# Antibody variants against a Methylacidiphilum cation tolerance protein

The target is the periplasmic divalent cation tolerance protein from Methylacidiphilum. Its site spans strands, helices and connecting loops, with many acidic side chains and several aromatic ones.

Target sequence: MKPRVVLMSCSDKEEGERLAKLIVKKRLASCVNIIPLVYSFYWWENKQEETQEAMLIAKSSEEKWEELMQFIKENHSYECPEIISFEPSQVFPPYLRWWKKELT

The binder is an antibody Fv, and residues are numbered sequentially along each chain, not by an antibody scheme.

Starting design: VH: EVQLVQSGAEVKKPGESLKISCKGSGYDFSSYSIGWVRQMPGKGLEWMGIIYLMESDIRYSPSFQGQVTISADKSISTAYLQWSSLKASDTAMYYCARMTGRPHITRYYAYWGQGTLVTVSS VL: QSVLTQPPSVSGAPGQRVTISCTGSSSIIGADNGFHWYQQLPGTAPKLLIYGNNKRPSGVPDRFSGSKSGTSASLAITGLQSEDEADYYCQSKIPGSGIIVFGGGTKLTVL

Co-folded model of the target and the binder:
């Protein structure tokens, strides 16, 4: 199991909670944190845009990536959700053991 | 220029099959989803479902699950809505619509087809 | 029935300001939902009028504006003109799903 931290945006805390519960239930991540309010600033068609949304932080794996992407595509309210995977350089060993155990 | 051009009006009898089309042009057809919206005579807009063309994945509104089939042919940039057996209650205007692909926002339809009127009567 | 409630009709005289409400069910539509608005002129397809609660696409006059308060949204039209006579629909989503919902629509009559 190769650990991956996945950042995902969603429209609000309520969507984040529903997605997080299902992601954990399906063993697509060992843990999902929700940041209930994020302010996003970005360019769209040469205008600066602002929005309020929520962010999920999933403790997943390389092996679960494709299934997680399929789940998000089917259940997400956004046409183009922000979904970014990171490889952690170091993880506290007891947490990593638990993380791996829950994805097996 | 992004355009969605729908097939022409249809007059059908109950029990007949029908497949109507929505042809996209002016953009990379496979990169965007296509949604379908019904409007019964004198009534409001009803979301029917969506096809994600890159993955060929389909999602239906619960009210339309099992009632219609959404499909596409990417080689000719065309999405379809079809019935195996029409009912008089299927009489409506049907629109296809496309989103912008914009991140950080819930789905909305920026581009609409002109509509296809389907009339089902004896 | 729609989970987004709009008045069936509103009216105003030329030059006046009118508003169209869109009220979501608190059990289904959350306070953080985004609202979008469409104009449907007689015999035509819907056209995007407002997105993201209060943003106008290119080509939409600034006399159209949108706002949101909790689970409710409002479309305001100032300087009312005869060509504004149309049906207006709000749109949102069911929280935690990709399911789109439209309001029941509001017929605007210009007197």
């Amino acid at each position: 199991m190769k650990p991956r931290v996945v950042l995902m945006s969603c429209s609000d805390k309520e969507e984040g909670e529903r997605l997080a519960k299902l992601i954990v239930k399906k063993r697509l991540a060992s843990c999902v944190n929700i940041i209930p309010l994020v302010y996003s600033f970005y360019w769209w068609e040469n205008k600066q845009e602002e929005t309020q949304e929520a962010m999920l932080i999933a403790k997943s794996s390389e092996e679960k990536w494709e299934e997680l992407m399929q789940f998000i595509k089917e259940n997400h309210s956004y046409e183009c959700p922000e979904i970014i995977s990171f490889e952690p350089s170091q993880v506290f060993p007891p947490y990593l053991r638990w993380w791996k155990k829950e994805l097996t | 220029e992004v355009q969605l051009v729908q097939s022409g009006a249809e007059v059908k009898k109950p029990g007949e099959s029908l497949k109507i089309s929505c042809k996209g042009s002016g953009y990379d057809f496979s990169s965007y989803s296509i949604g379908w919206v019904r409007q019964m005579p004198g009534k409001g807009l009803e979301w029917m479902g969506i096809i994600y063309l890159m993955e060929s994945d389909i999602r239906y509104s619960p009210s339309f699950q099992g009632q219609v089939t959404i499909s596409a042919d990417k080689s000719i940039s065309t999405a379809y809505l079809q019935w195996s057996s029409l009912k008089a209650s299927d009489t409506a205007m049907y629109y296809c619509a496309r989103m912008t692909g914009r991140p950080h926002i819930t789905r909305y339809y920026a581009y609409w087809g002109q509509g296809t009127l389907v009339t089902v009567s004896s | 029935q729609s989970v987004l409630t709009q008045p069936p009709s509103v009216s105003g005289a030329p030059g006046q300001r009118v508003t169209i409400s869109c009220t979501g069910s608190s059990s289904i539509i959350g306070a953080d939902n985004g609202f979008h608005w469409y104009q449907q002129l007689p015999g035509t397809a819907p056209k995007l009028l407002i997105y993201g609660n209060n943003k106008r696409p290119s080509g939409v006059p600034d006399r159209f504006s949108g706002s949101k308060s909790g689970t409710s949204a409002s479309l305001a039209i100032t300087g009312l003109q005869s060509e504004d006579e149309a049906d207006y629909y709000c749109q949102s989503k069911i929280p935690g799903s990709g399911i789109i919902v439209f309001g029941g629509g509001t017929k605007l009559t210009v007197l």

All structures and binding outcomes here are computed predictions, and none comes from an experiment. Each mutant is built on and compared with the parent, meaning the best design so far.

## The light-chain framework and the heavy-chain loops

Light-chain Y51F removes the hydroxyl from a framework tyrosine that only grazes target Glu49. Introduced into this binder, it is a predicted setback for binding. The mutant has no reliable pose, and so slight an original contact does not explain the loss.

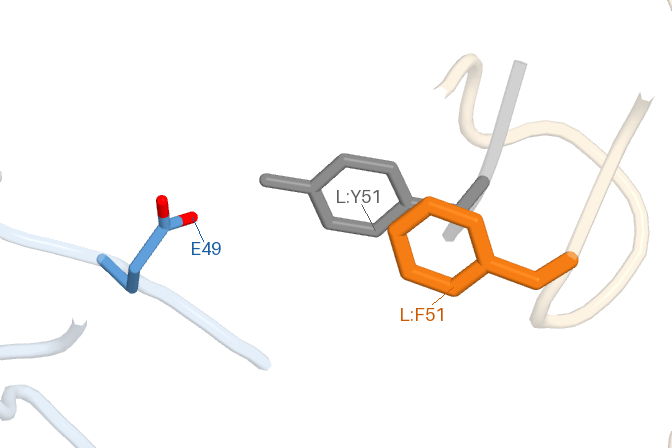
Light-chain Y51F beside target Glu49, with the old side chain in gray, the new one in orange and the target in blue. These views use one predicted model apiece and draw its polar contacts as dashes; the text follows the consensus of the predictions, so the two can differ.

Looking at heavy-chain R102S and R107A, both in CDR-H3. Arg102 lies against target Tyr42, Trp44 and Glu49, hydrogen-bonding to the tyrosine and forming a salt bridge with the glutamate. Arg107 hydrogen-bonds to the target backbone at His76, Ser77 and Tyr78. Predicted call: reduces binding. No dependable pose emerges. The short replacements probably cannot reach those partners, though their separate costs are unknown.

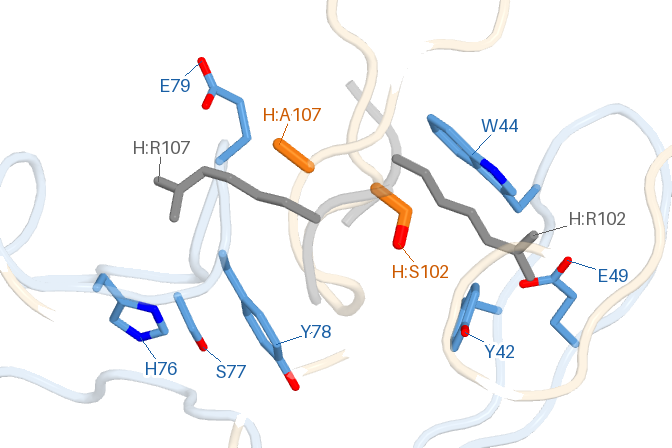
Heavy-chain R102S and R107A with target Tyr42, Trp44, Glu49 and His76 through Glu79.

Heavy-chain S33K replaces a CDR-H1 serine that hydrogen-bonds to target Glu79, while heavy-chain E55K replaces a CDR-H2 glutamate resting against target Lys73. Predicted affinity, with the parent as reference, decreases. The placement of this mutant is uncertain. Repulsion between the new Lys55 and target Lys73 is plausible, as is crowding at position 33.

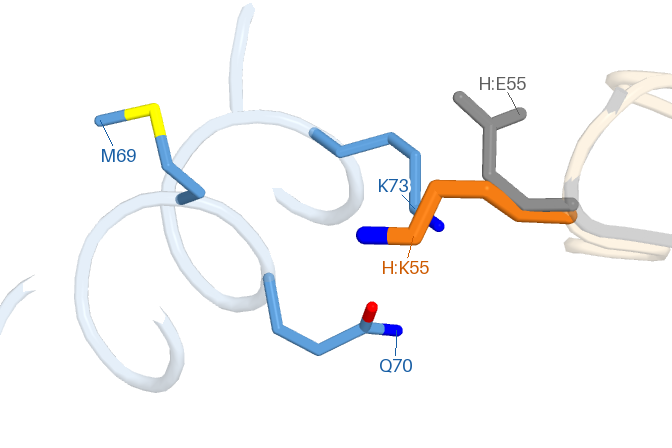
Heavy-chain E55K laid onto the parent's pose, with target Met69, Gln70 and Lys73.

Heavy-chain H104R comes with light-chain K93F. In CDR-H3, His104 touches target Ser40 and Tyr42 and hydrogen-bonds to Glu53. In CDR-L3, Lys93 hydrogen-bonds to target Ser11, pairs with Asp12 and touches Ser77. The computed verdict is improved binding, and this mutant becomes the parent.

Heavy-chain Arg104 forms salt bridges with target Glu53 and Glu82 and extends its packing to Thr51 and Tyr78, while light-chain Phe93 keeps only the contact with target Ser77. The pose shifts: heavy-chain Ile105 gains a backbone hydrogen bond with target Glu79, and heavy-chain Ser33 and Arg102 lose their respective bonds to target Glu79 and Tyr42. A cation seems suited to this acidic patch, but neither change can take the credit alone.

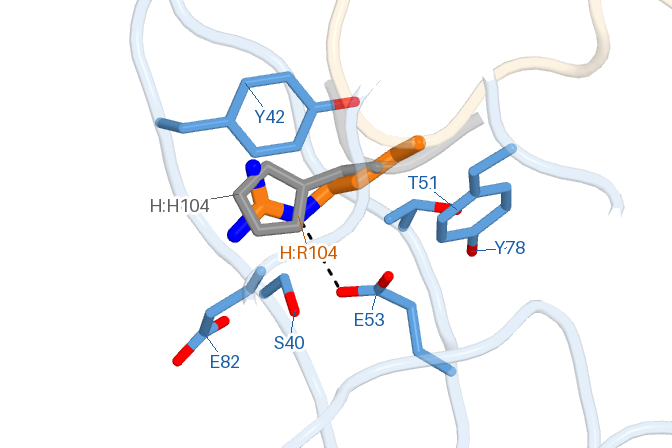
Heavy-chain H104R among target Ser40, Tyr42, Thr51, Glu53, Tyr78 and Glu82.

## The middle of CDR-H3 and the target strands

Heavy-chain P103Y and T106A replace a proline that sits against target Trp44 and a threonine that touches target Ser77. Summary for the pair: a large predicted setback. No trustworthy pose is available. Proline may hold the loop in a shape that fits, and tyrosine may be too bulky there, but the loss of threonine could also contribute.

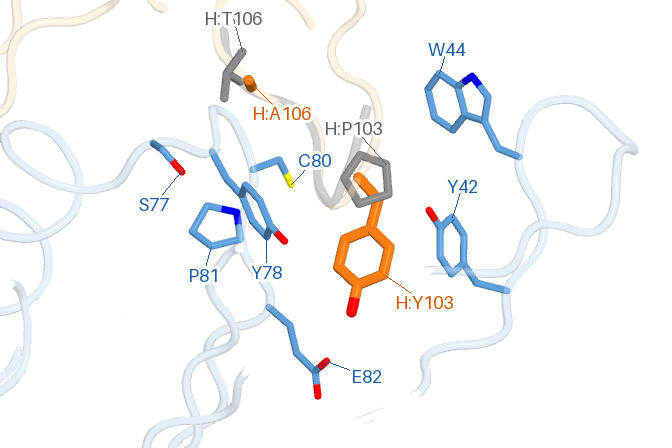
Heavy-chain P103Y and T106A near target Tyr42, Trp44, Ser77, Tyr78 and Cys80.

Heavy-chain R104M replaces the arginine paired with target Glu53 and Glu82. Introduced alone, it is a setback for modelled binding. Methionine still lies against target Tyr42, Glu53 and Tyr78, but the salt bridges are gone, and a restored hydrogen bond from heavy-chain Arg102 to target Tyr42 does not compensate. The likely lesson is that these carboxylates need a polar partner once the binder shields them from water.

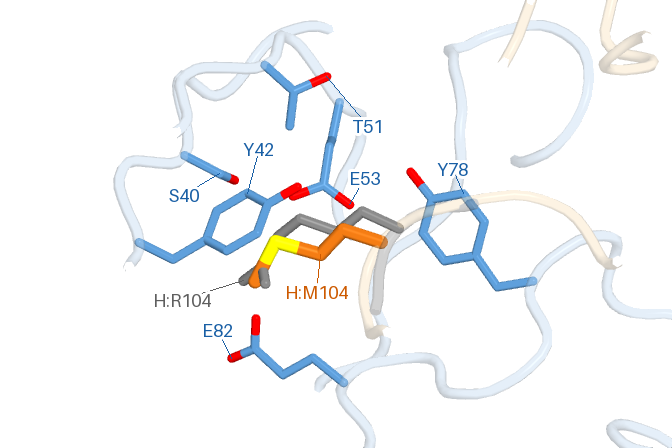
Heavy-chain R104M with target Tyr42, Glu53, Tyr78 and Glu82.

Heavy-chain E55R and R104I alter a glutamate that now forms a salt bridge with target Lys73 and the arginine facing target Glu53 and Glu82. Expected affinity falls sharply relative to the parent. The new contacts cannot be assigned with confidence. Isoleucine offers the acids no hydrogen bond, and Arg55 would put a positive charge near the target lysine, so both changes may hurt.

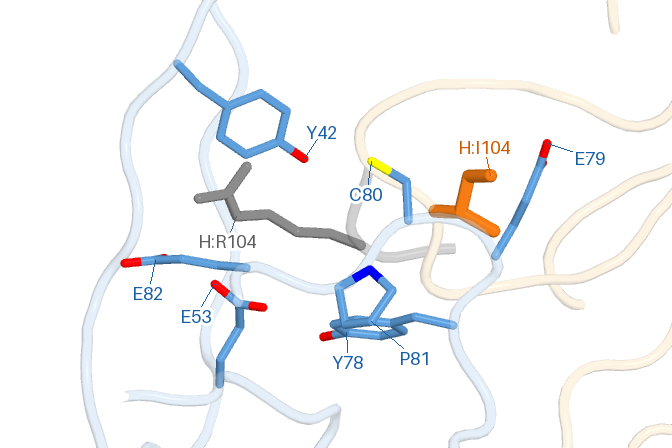
Heavy-chain R104I laid onto the parent's pose, with target Tyr42, Glu53 and Tyr78 through Glu82.

## CDR-H2, CDR-L1 and the target helices

Heavy-chain R59E reverses the charge of a CDR-H2 residue that hydrogen-bonds to target Gln70 and forms a salt bridge with Glu74. The predicted verdict is reduced binding. The new glutamate only brushes target Gln70 and Lys73. It probably avoids target Glu74, whose charge it now shares.

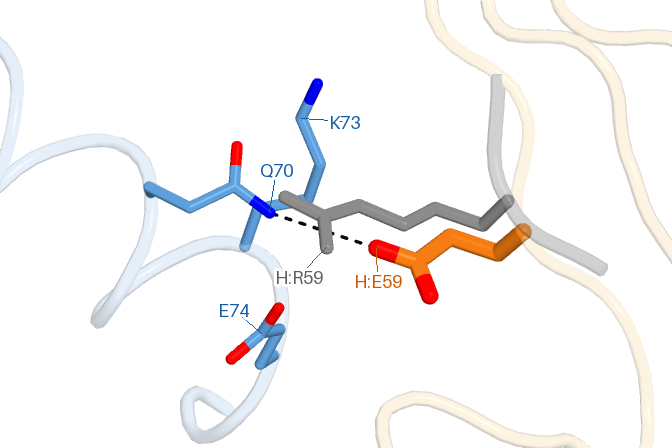
Heavy-chain R59E beside target Gln70, Lys73 and Glu74.

Heavy-chain R102P is paired with light-chain D32G. Arg102 rests on target Trp44 and pairs with Glu49. Asp32, in CDR-L1, forms a salt bridge with target Arg18 but also sits against the like-charged Glu15. Summary for these changes: a large setback in predicted binding. The mutant yields no reliable pose. Proline removes the charge and restricts the CDR-H3 backbone, which could account for the loss, although this mutant does not separate the two changes.

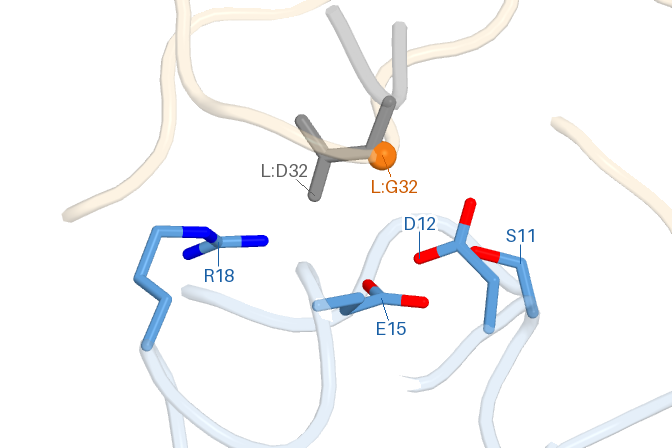
Light-chain D32G with target Ser11, Asp12, Glu15 and Arg18.

## CDR-H3 and the target loop around Ser77

Heavy-chain R107M replaces an arginine that, in this parent, hydrogen-bonds to the backbone of target Lys73, His76 and Tyr78 and lies along Tyr78 and Glu79. Introduced into this binder, it is a major setback for predicted binding. No convincing pose results. Methionine keeps much of arginine's length but cannot donate hydrogen bonds to backbone carbonyls, so this single change suggests that the guanidinium group matters.

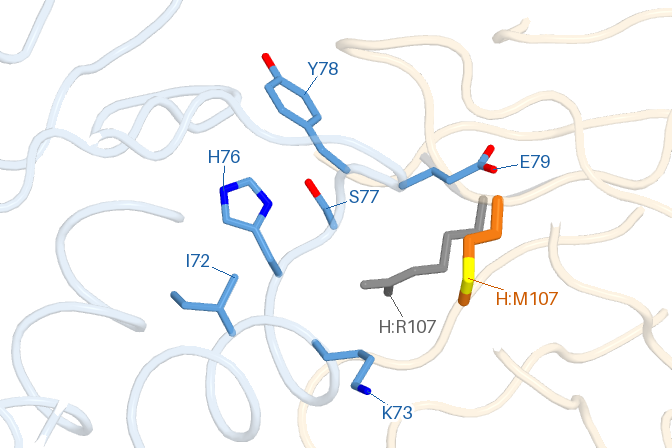
Heavy-chain R107M with target Ile72, Lys73 and His76 through Glu79.

Looking at heavy-chain T106F, where the threonine touches target Ser77. Predicted call: enhances binding. The change is carried forward. Phenylalanine keeps that contact and also reaches target Ser11. Nearby, heavy-chain Arg102 regains its hydrogen bond to target Tyr42 and heavy-chain Arg104 adds a backbone bond with target Cys80, although heavy-chain Arg59 loses its bond to target Gln70. The ring probably fills spare room and helps seat the whole loop.

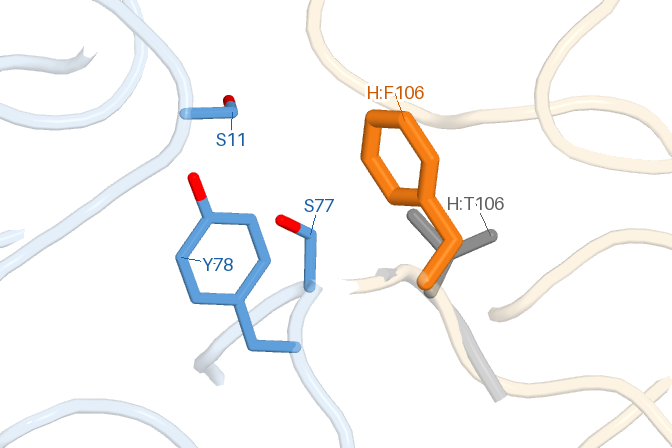
Heavy-chain T106F beside target Ser11, Ser77 and Tyr78.

Heavy-chain R102H and R107F put rings in place of two arginines. Arg102 engages target Tyr42, Trp44 and Glu49, and Arg107 bonds to the target backbone at Lys73, His76 and Tyr78. Against the parent, computed affinity decreases steeply. The pose is unresolved. Phenylalanine cannot supply the backbone bonds, and histidine is probably too short and too weakly charged to replace the salt bridge with target Glu49.

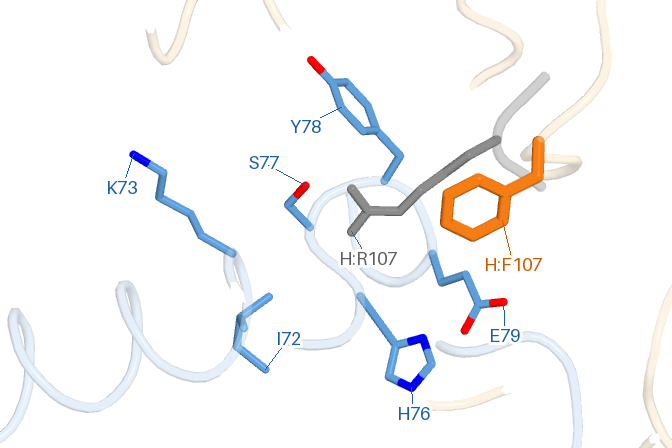
Heavy-chain R107F near target Lys73, His76, Tyr78 and Glu79.

Heavy-chain D57G and R107G remove a CDR-H2 side chain that pairs with target Lys73 and the arginine that bonds to the backbone of that lysine, His76 and Tyr78. The modelled verdict is greatly reduced binding. There is no firm placement to inspect. Lost polar contacts and looser loops are likely causes, and the share due to D57G is unknown.

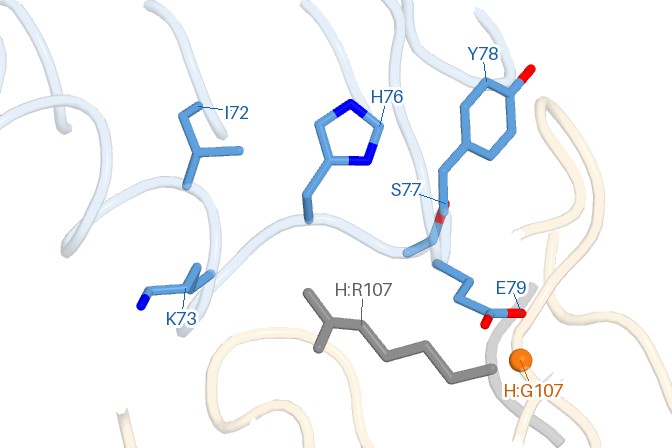
Heavy-chain R107G with target Lys73 and His76 through Glu79.

Heavy-chain R59I and R107H replace the partner of target Glu74 and the same backbone-binding arginine. Summary for this mutant: a large predicted setback. Ile59 touches target Lys73 and makes no salt bridge. His107 still bonds to the backbone of target His76 and Tyr78, but no longer to Lys73, and heavy-chain Arg102 loses its bond to target Tyr42. Histidine appears to reproduce only part of arginine's reach here, though the missing salt bridge may matter too.

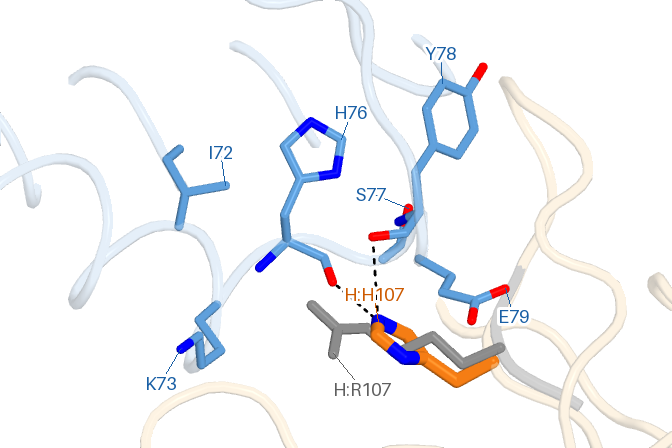
Heavy-chain R107H beside target Lys73, His76, Ser77, Tyr78 and Glu79.

## The CDR-H3 backbone and neighbouring loops

Heavy-chain R104H comes with light-chain D32G. Arg104 pairs with target Glu53 and Glu82, while Asp32 sits by the oppositely charged target Arg18 and the like-charged Glu15. Introduced together, they are a predicted improvement for binding, and both are carried forward.

Heavy-chain His104 gives up the salt bridges but hydrogen-bonds to target Glu53, touches Tyr42 and Glu82, and keeps the backbone bond with Cys80. The backbone of light-chain Gly32 bonds to target Ser11. New backbone bonds also link heavy-chain Pro103 to target Tyr42 and heavy-chain Arg107 to target Ser77. Removing an acid beside target Glu15 may allow a closer fit, although neither change is isolated. The result also makes R102P the likelier source of the loss in the earlier mutant containing D32G.

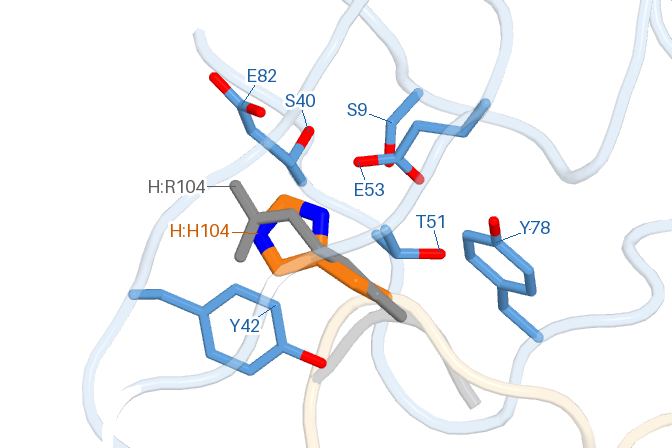
Heavy-chain R104H among target Ser40, Tyr42, Glu53, Tyr78 and Glu82.

Looking at heavy-chain F106P with light-chain F93W. Phe106 contacts target Ser11 and Ser77, and Phe93 now lies along target Glu74 through Ser77. Predicted call: strongly reduces binding. Pro106 touches target Ser77 and Tyr78 but misses Ser11, and Trp93 no longer meets target Glu74. Heavy-chain Arg102 and Pro103 also lose contacts with target Tyr42. Proline may distort CDR-H3, or the larger indole may displace it.

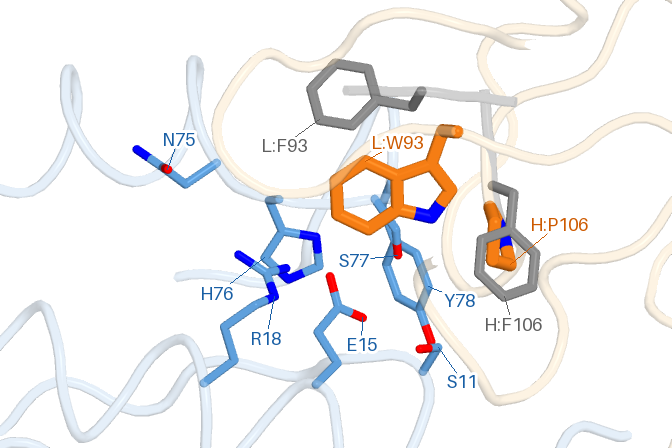
Heavy-chain F106P and light-chain F93W with target Ser11, Glu15, Arg18 and Asn75 through Tyr78.

Heavy-chain Y32D and G101P alter a CDR-H1 tyrosine that skims target Trp44 and a CDR-H3 glycine whose backbone hydrogen-bonds to target Glu79. Predicted affinity drops far below the parent's. The new aspartate makes no lasting target contact, and Pro101 only grazes target Glu79 and Cys80. The bond from heavy-chain Pro103 to target Tyr42 and the salt bridge from heavy-chain Arg59 to target Glu74 also disappear. Proline lacks an amide hydrogen, which probably explains the missing bond at position 101, and an added acid may be unwelcome near this acidic site.

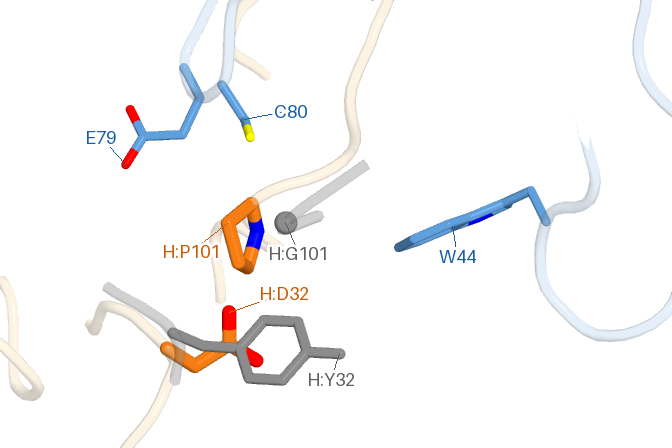
Heavy-chain Y32D and G101P near target Trp44, Glu79 and Cys80.

## The whole interface

The best design in the series carries heavy-chain T106F and light-chain D32G and K93F, with heavy-chain position 104 back at its starting histidine. Its predicted binding is far better than that of the starting design, and its interface is modelled with confidence.

Final design: VH: EVQLVQSGAEVKKPGESLKISCKGSGYDFSSYSIGWVRQMPGKGLEWMGIIYLMESDIRYSPSFQGQVTISADKSISTAYLQWSSLKASDTAMYYCARMTGRPHIFRYYAYWGQGTLVTVSS VL: QSVLTQPPSVSGAPGQRVTISCTGSSSIIGAGNGFHWYQQLPGTAPKLLIYGNNKRPSGVPDRFSGSKSGTSASLAITGLQSEDEADYYCQSFIPGSGIIVFGGGTKLTVL

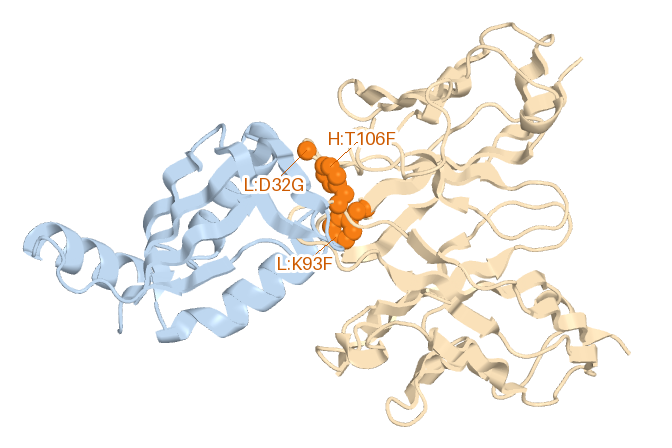
The final complex, with the target in pale blue, the binder in pale orange and side chains that differ from the start as orange spheres.

The predictions favor an interface carried by CDR-H3. The clearest preference is for arginine at heavy-chain 107, donating hydrogen bonds to the target backbone from Lys73 to Tyr78. Heavy-chain 104 suits a hydrogen-bond donor for target Glu53, either histidine or arginine, and heavy-chain 106 does better with phenylalanine than threonine. Heavy-chain Gly101, Arg102 and Pro103 fit against target Glu79, Tyr42, Trp44 and Glu49, although support for keeping them comes only from paired changes.

Around that loop, the predictions favor complementary charges: heavy-chain Arg59 opposite target Glu74 and, less directly supported, acids at heavy-chain 55 and 57 near target Lys73. The preferred combination also has glycine at light-chain 32 and phenylalanine at light-chain 93, neither tested alone. The predictions argue against reversing the CDR-H2 charges, placing nonpolar side chains at heavy-chain 104 or 107, and adding prolines to CDR-H3, whose own backbone forms part of the contact surface.